Designing a nanobody against a cyanobacterial tetratricopeptide repeat protein

The target is a tetratricopeptide repeat protein from Cyanophyceae, possibly a single domain of it. The binder is a nanobody of 114 residues.

Target sequence: MKGKVLTGLGELSQLQNDYETAFSYHTQAIAILEKLGAKCDLAEAYYQLGLTYQETGELAQSQDDFNRAIKLWEQINAPKQMARVRESIKK

Starting nanobody: DVQLQESGGGLVQAGGSLRLSCAASGSIDDLWYVGWWRQAPGKEREFVARIIRGESTRLADSVKGRFTISIDSAENTLALQMNRLKPEDTAVYYCFANYEENYWGQGTQVTVSS

Folding the sequences together gives this model.
Amino acid sequence: MKGKVLTGLGELSQLQNDYETAFSYHTQAIAILEKLGAKCDLAEAYYQLGLTYQETGELAQSQDDFNRAIKLWEQINAPKQMARVRESIKK
Amino acid sequence: DVQLQESGGGLVQAGGSLRLSCAASGSIDDLWYVGWWRQAPGKEREFVARIIRGESTRLADSVKGRFTISIDSAENTLALQMNRLKPEDTAVYYCFANYEENYWGQGTQVTVSS
């Protein structure tokens, strides 16, 4: 299964408050996307993992993943996505 | 398609110990997420413990220091060692796994008396 599809399943699981399933999907997605070198999709997976950690109150892990997403989107000059992450950090 | 079957539940006095096992029909080492959830009567199902490939294990705050989760690759089982049990640990315990799909066991009852 492609990493982008797994990120989508993680997002759906998070919306259903199924955070442990979301963790599983996001970490599966990250493993695949790292091997492929797909920086934009990898950044999205890290961002969604950060949101999941934010929802469970694990704020240190959330901040680490948000920072990884920002660094990846910075490398590919994606300022709208960087702004989206920074807005999620303020919440 | 993965089938999960729990065993090891029962009645135990507060302060006692139990060890739950979960047998998987496929190789448990191929699953990405394996874990335990529990549901007390009239309550929502709640997370207890899990192992994710490439990540550290996680336990719910309410069981940290008392429960230990492990994989026995030779027996192809997931285990939950439960020590210093409390009445609030009384629940049906479910084995759970995820690898692109969710898999649940049928549950095993744990009852902790005062």

Numbering runs sequentially along each chain, not by an antibody scheme. The site centres on a target helix bearing acidic E20, aromatic F23 and polar S24, T27 and Q28, with E58 in a nearby loop. All structures and binding effects here are computed estimates that experiments would have to confirm. Each round makes substitutions in the working design, the best nanobody so far, and is compared with it.

Round 1. Consider Y33F/R58Y/Y99W. Is it predicted to raise, lower or preserve binding?

Result: It lowers predicted binding sharply. In the starting nanobody, Y33 in CDR1 hydrogen-bonds to target E20, R58 in CDR2 forms salt bridges with target E20 and E58, and Y99 in CDR3 rests on target Q28. Removing a hydroxyl and a positive charge may leave that acidic patch poorly matched, but the variant has no reliable pose to inspect.

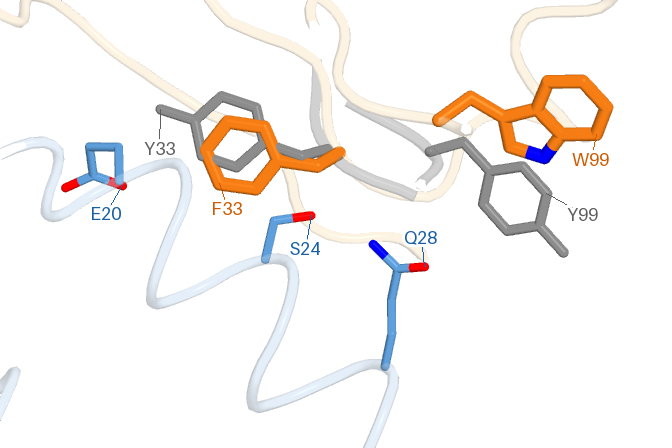
Y33F and Y99W on the earlier pose near target E20, S24 and Q28, with old side chains gray, new ones orange and target residues blue. Dashes in these pictures mark polar contacts in a single prediction; the description keeps to bonds found in a majority of the models.

Round 2. What does N98L/E100D/E101G, in CDR3, do to predicted target engagement?

Result: Engagement is probably weaker. Binder N98 hydrogen-bonds to target S24, Y25 and Q28, which a leucine side chain cannot do. The nanobody adopts a different pose, with L98 against target R86. Binder D100 trades a backbone hydrogen bond to target Y25 for a glancing contact with K91, and G101 gives up a faint touch on Y25.

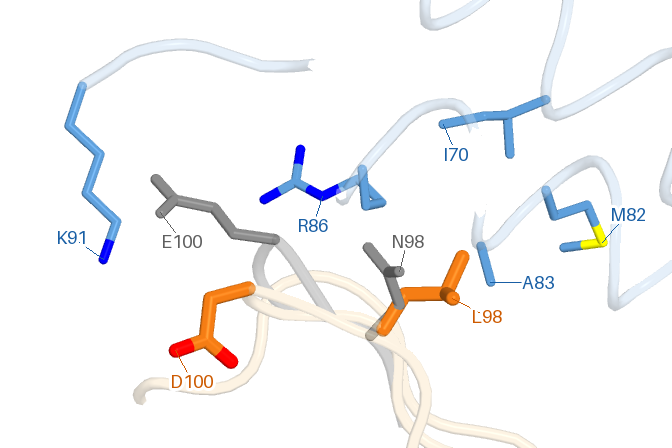
N98L and E100D, with the old binder laid onto the new pose, near target M82, R86 and K91.

Round 3. How would you characterise the impact of E55D/Y99L/N102G on the modelled bound state?

Result: It is predicted to be greatly destabilised. Before the change, binder E55 in CDR2 leans on target T27, Y99 lies against target Q28, and N102 in CDR3 skims target D18, T21 and Y25. Each replacement is smaller and may lose that reach, though no dependable pose emerges.

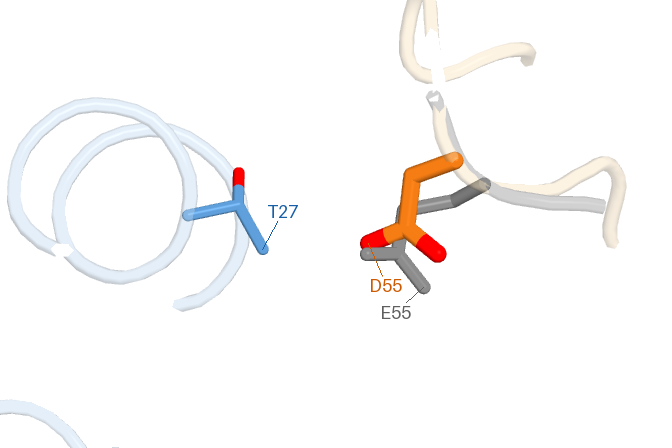
E55D on the earlier pose beside target T27.

Round 4. Where does R50M/R58K/Y99F land in predicted binding relative to the working design?

Result: Far below it, with no trustworthy pose. Binder R50 and R58, both in CDR2, pair with target E20. Methionine is uncharged, and lysine offers fewer hydrogen bonds than arginine, so weaker pairing is plausible. Binder position 99, beside target Q28, also loses its hydroxyl, and the effects cannot be separated.

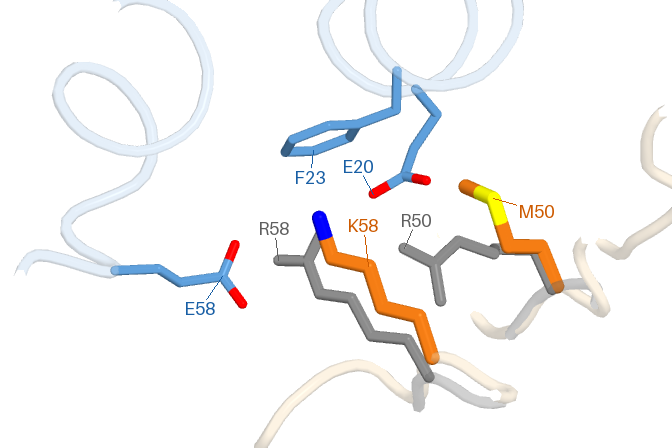
R50M and R58K on the earlier pose near target E20, F23 and E58.

Round 5. Is E55R expected to harm or help the complex?

Result: It is predicted to help, and the variant becomes the working design. The pose shifts. Where glutamate rested on target T27, binder R55 forms a salt bridge with target D65 and a backbone hydrogen bond to target Q61. The new charge pairing seems to outweigh the proximity of the target's positive R68. Binder Y33 also gains packing against target F23 and T27, while W32 moves from target S24 and Q28 toward I30.

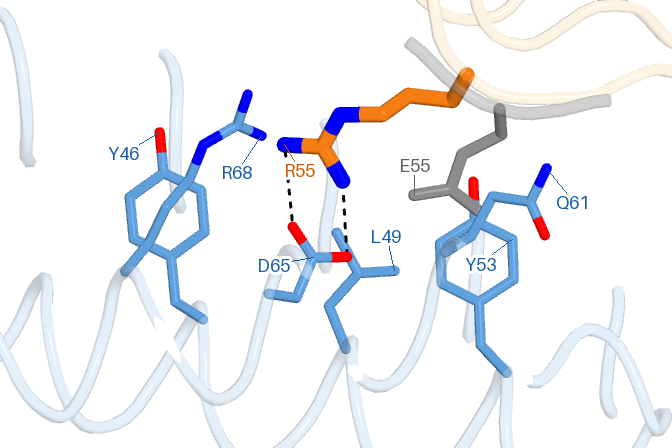
E55R, with the old binder laid onto the new pose, near target Q61, D65 and R68.

Round 6. True or false: Y33L/Y99G/N102E changes predicted binding very little.

Result: False; predicted binding deteriorates. Binder L33 still meets target F23 and S24 but lacks tyrosine's hydrogen bond to E20 and its contact with T27. Binder G99 gives up packing against target A31, and E102, like the asparagine before it, only brushes the target.

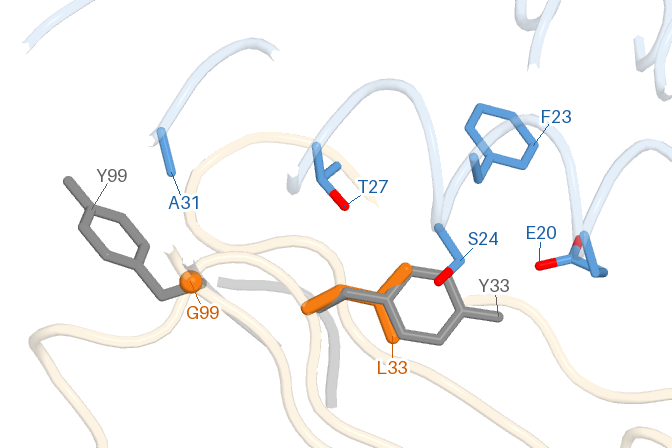
Y33L and Y99G near target E20, F23, S24, T27 and A31.

Round 7. Consider Y33L/N98T/Y99G. Does predicted binding rise, fall or hold?

Result: It falls steeply, and the nanobody cannot be placed with confidence. The substitutions alter binder Y33's hydrogen bond to target E20, N98's bonds to target T27 and the S24 backbone, and Y99's contact with target A31. Which matters most is unclear.

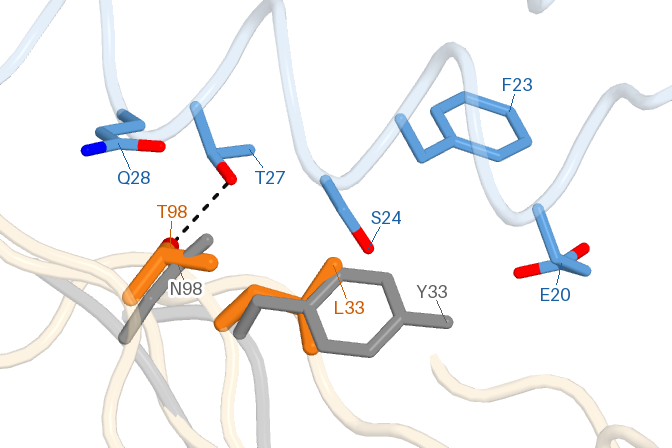
Y33L and N98T near target E20, F23, S24, T27 and Q28.

Round 8. Predict the consequence of Y33L alone for target engagement.

Result: Probably much weaker engagement. Binder L33 keeps the contacts with target F23, S24 and T27 but cannot hydrogen-bond to E20. Hydrophobic contact alone appears insufficient on this partly polar surface, so the flat ring, its polar group or both may matter.

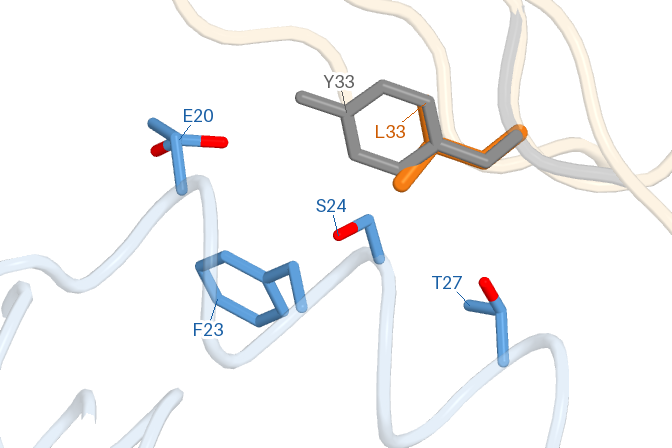
Y33L near target E20, F23, S24 and T27.

Round 9. What impact does Y33E have on the computed bound state?

Result: It is strongly destabilised in the prediction. Binder E33 hydrogen-bonds to target S24 and T27 but loses the contact with F23 and the bond to E20. Binder I52 also leaves target F23, and R50 loses its salt bridge to target E58. New hydrogen bonds apparently cannot make up for a missing ring and a negative charge near target E20.

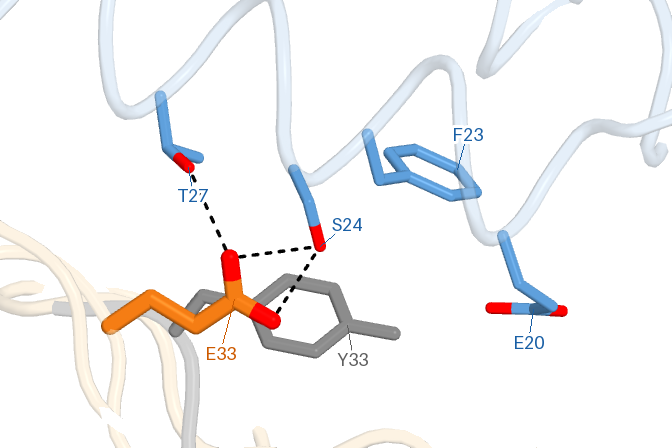
Y33E near target E20, F23, S24 and T27.

Round 10. Where is W32L/R58H/Y99G predicted to land against the working design?

Result: Above it, and all three substitutions carry forward. Binder L32 in CDR1 keeps tryptophan's contacts with target T27 and I30 and adds A31, where G99 now only grazes. Binder H58 lies against target E58, giving up arginine's salt bridge to E20, and R55 gains a salt bridge to target D64. Smaller side chains may let the loops settle better, though none can be credited individually. Binder Y33 loses its bond to target E20, so that bond is evidently dispensable here.

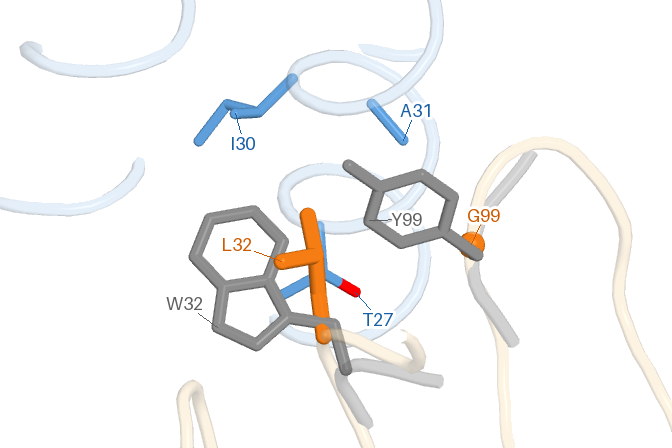
W32L and Y99G near target T27, I30 and A31.

Round 11. Is N98T harmful or helpful to the modelled complex?

Result: Neither; it is predicted to be roughly neutral, and the working design keeps N98. Binder T98 preserves the hydrogen bond to target T27 and the contact with Q28, and rests on S24 instead of bonding to its backbone. Either small polar side chain seems to serve.

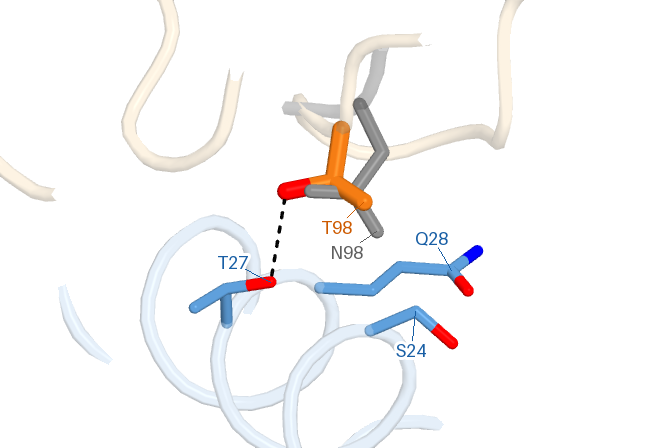
N98T near target S24, T27 and Q28.

Round 12. True or false: Y33H/N98T/N102E leaves predicted binding much as it is.

Result: False; predicted binding improves, and this becomes the working design. Binder H33 keeps a ring against target F23, S24 and T27 and adds a hydrogen bond to T27. Binder T98 bonds to T27 as well, and E102 replaces a slight touch on target Q28 with a hydrogen bond to S24. Since N98T alone is neutral, the gain probably involves one or both of the others.

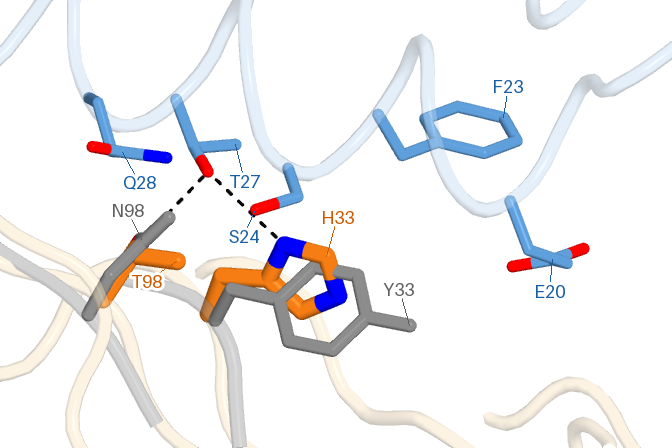
Y33H and N98T near target F23, S24, T27 and Q28.

Round 13. Consider H58G/E100S/E102A. Should we expect higher, lower or similar binding?

Result: Much lower predicted binding. Binder G58 loses the contact with target E58. Binder S100 still meets target I32 but lacks glutamate's contact with A31 and salt bridge to K35. Binder A102 exchanges the hydrogen bond to target S24 for a backbone bond to Q28. These side chains are probably too short to hold the edges of the site.

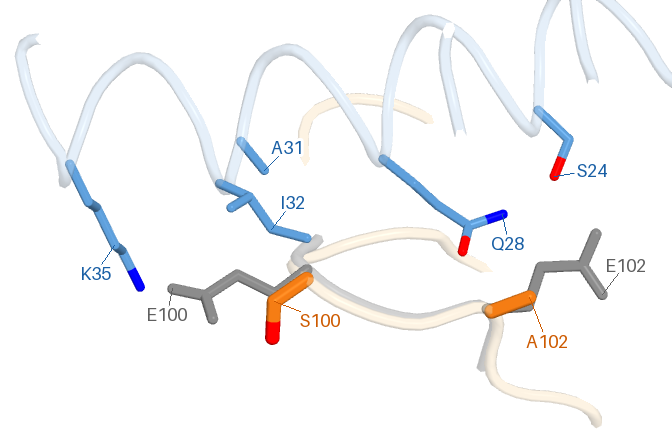
E100S and E102A near target S24, Q28, A31, I32 and K35.

Round 14. What is the predicted consequence of H33L/H58R/E101D for engagement?

Result: Probably far weaker engagement. Binder L33 loses histidine's hydrogen bond to target T27 and its contact with S24, echoing round 8. Binder R58 leaves target E58 for a salt bridge with E20, while position 101 remains barely in reach of target K2 and Q28. Leucine is a reasonable suspect, but is not isolated here.

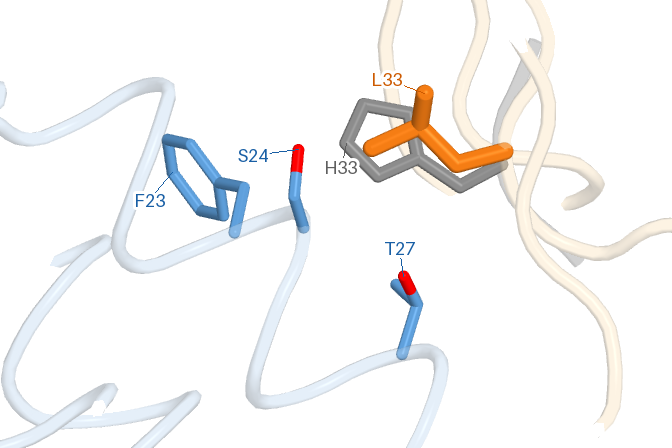
H33L near target F23, S24 and T27.

Round 15. How does R50S/S56G/E101K affect the modelled bound state?

Result: It is predicted to be heavily destabilised. Binder R50 lies against target F23 and forms salt bridges with E20 and E58, whereas serine scarcely reaches E20. Binder G56 in CDR2 loses serine's hydrogen bond to target Q61, and K101 stays peripheral. Losing the positive charge at the acidic patch is a likely contributor.

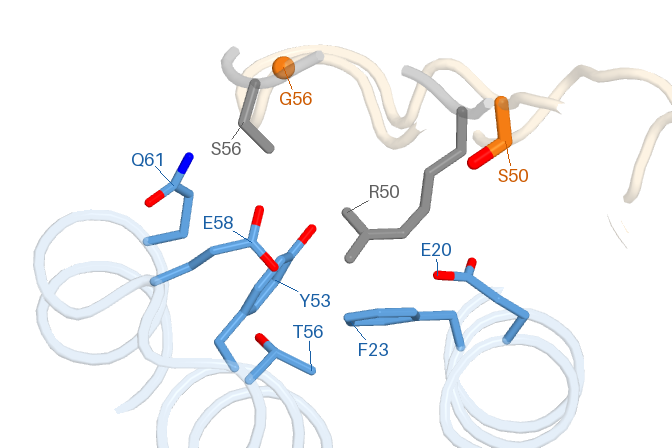
R50S and S56G near target E20, F23, E58 and Q61.

Round 16. Where does H58R/T98I/E101D fall in predicted binding relative to the working design?

Result: Far below it. Binder R58 gains a salt bridge to target E20, and D101 gains one to target K2. However, I98 sits against target S24, T27 and Q28 without threonine's hydrogen bond to T27, and binder S56 loses its bond to target Q61. A nonpolar group among polar neighbours may be costly, though H58R/E101D, shared with round 14, could also be responsible.

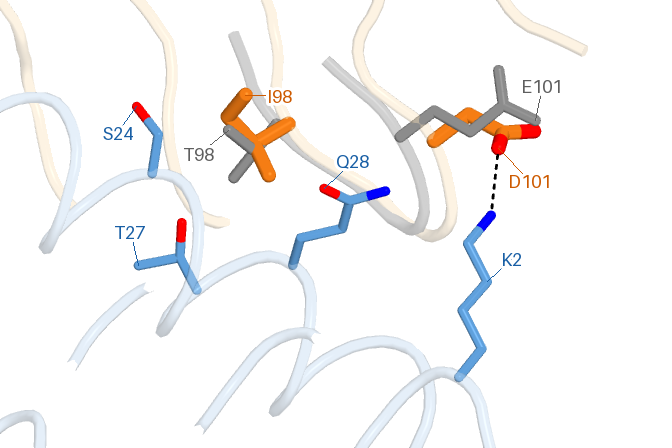
T98I and E101D near target K2, S24, T27 and Q28.

Round 17. Is F96T, at the base of CDR3, predicted to be harmful or helpful?

Result: Very harmful, by prediction. Binder F96 only brushes target S24 and T96 makes no steady contact, which hardly explains so large a drop. Binder E102 loses its hydrogen bond to target S24 and E100 its contact with A31, suggesting that the phenyl ring supports the loop's shape.

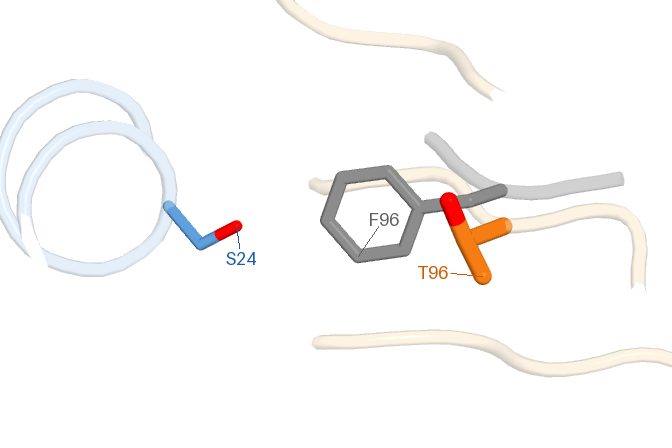
F96T near target S24.

Round 18. True or false: I52L/R53M/R55E, in CDR2, makes little difference to predicted binding.

Result: False; predicted binding deteriorates greatly, leaving no credible pose. In the working design, binder I52 rests on target F23, R53 just reaches target Y46, and R55 pairs with target D64. Glutamate at 55 would face a like charge, consistent with round 5, but the other substitutions may contribute.

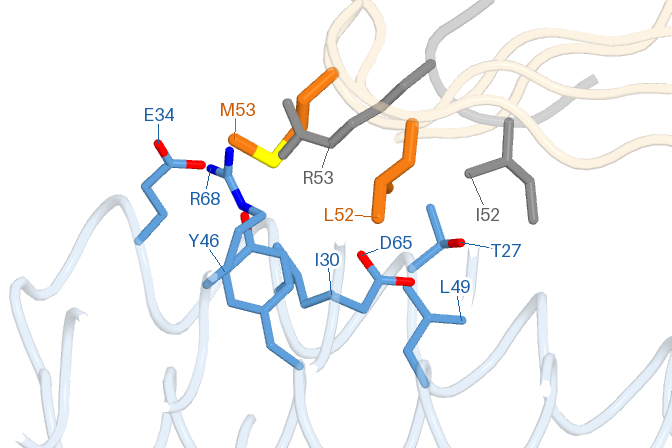
I52L and R53M on the earlier pose near target Y46, L49, D65 and R68.

The best design overall comes from round 12 and carries W32L/Y33H/E55R/R58H/N98T/Y99G/N102E. Its modelled interface is confident, and its predicted binding is far better than the starting nanobody's.

Final nanobody: DVQLQESGGGLVQAGGSLRLSCAASGSIDDLLHVGWWRQAPGKEREFVARIIRGRSTHLADSVKGRFTISIDSAENTLALQMNRLKPEDTAVYYCFATGEEEYWGQGTQVTVSS

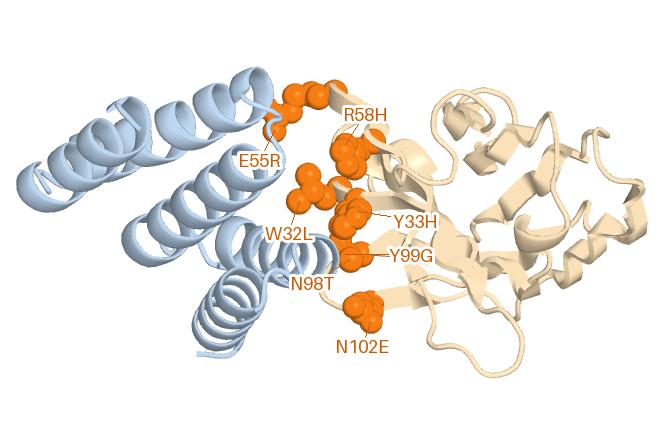
The whole final complex, with the target pale blue, the binder pale orange and side chains that differ from the start as orange spheres.

So what does this target want from a binder? At the centre, the predictions favour a ring with a polar group at binder position 33, against target F23, S24 and T27, and a small hydrogen-bonding side chain at 98, also facing T27. They favour arginine at binder 55, near target D64 and D65, and phenylalanine at 96, probably as loop support.

With less certainty, since these positions change only in combinations, they favour binder R50 at target E20 and E58, I52 on F23, L32 on I30, S56 at Q61, H58 on E58, E100 at K35 and E102 at S24, with glycine at 99. The binder's framework residues W37 and F47 complete the contact around target E20.

The predictions argue against leucine or glutamate at binder 33 and threonine at 96, and more tentatively against an acid at 55, a nonpolar residue at 98 or loss of the charge at 50. Extra salt bridges or hydrogen bonds do not guarantee better predicted binding when central contacts are lost along the way.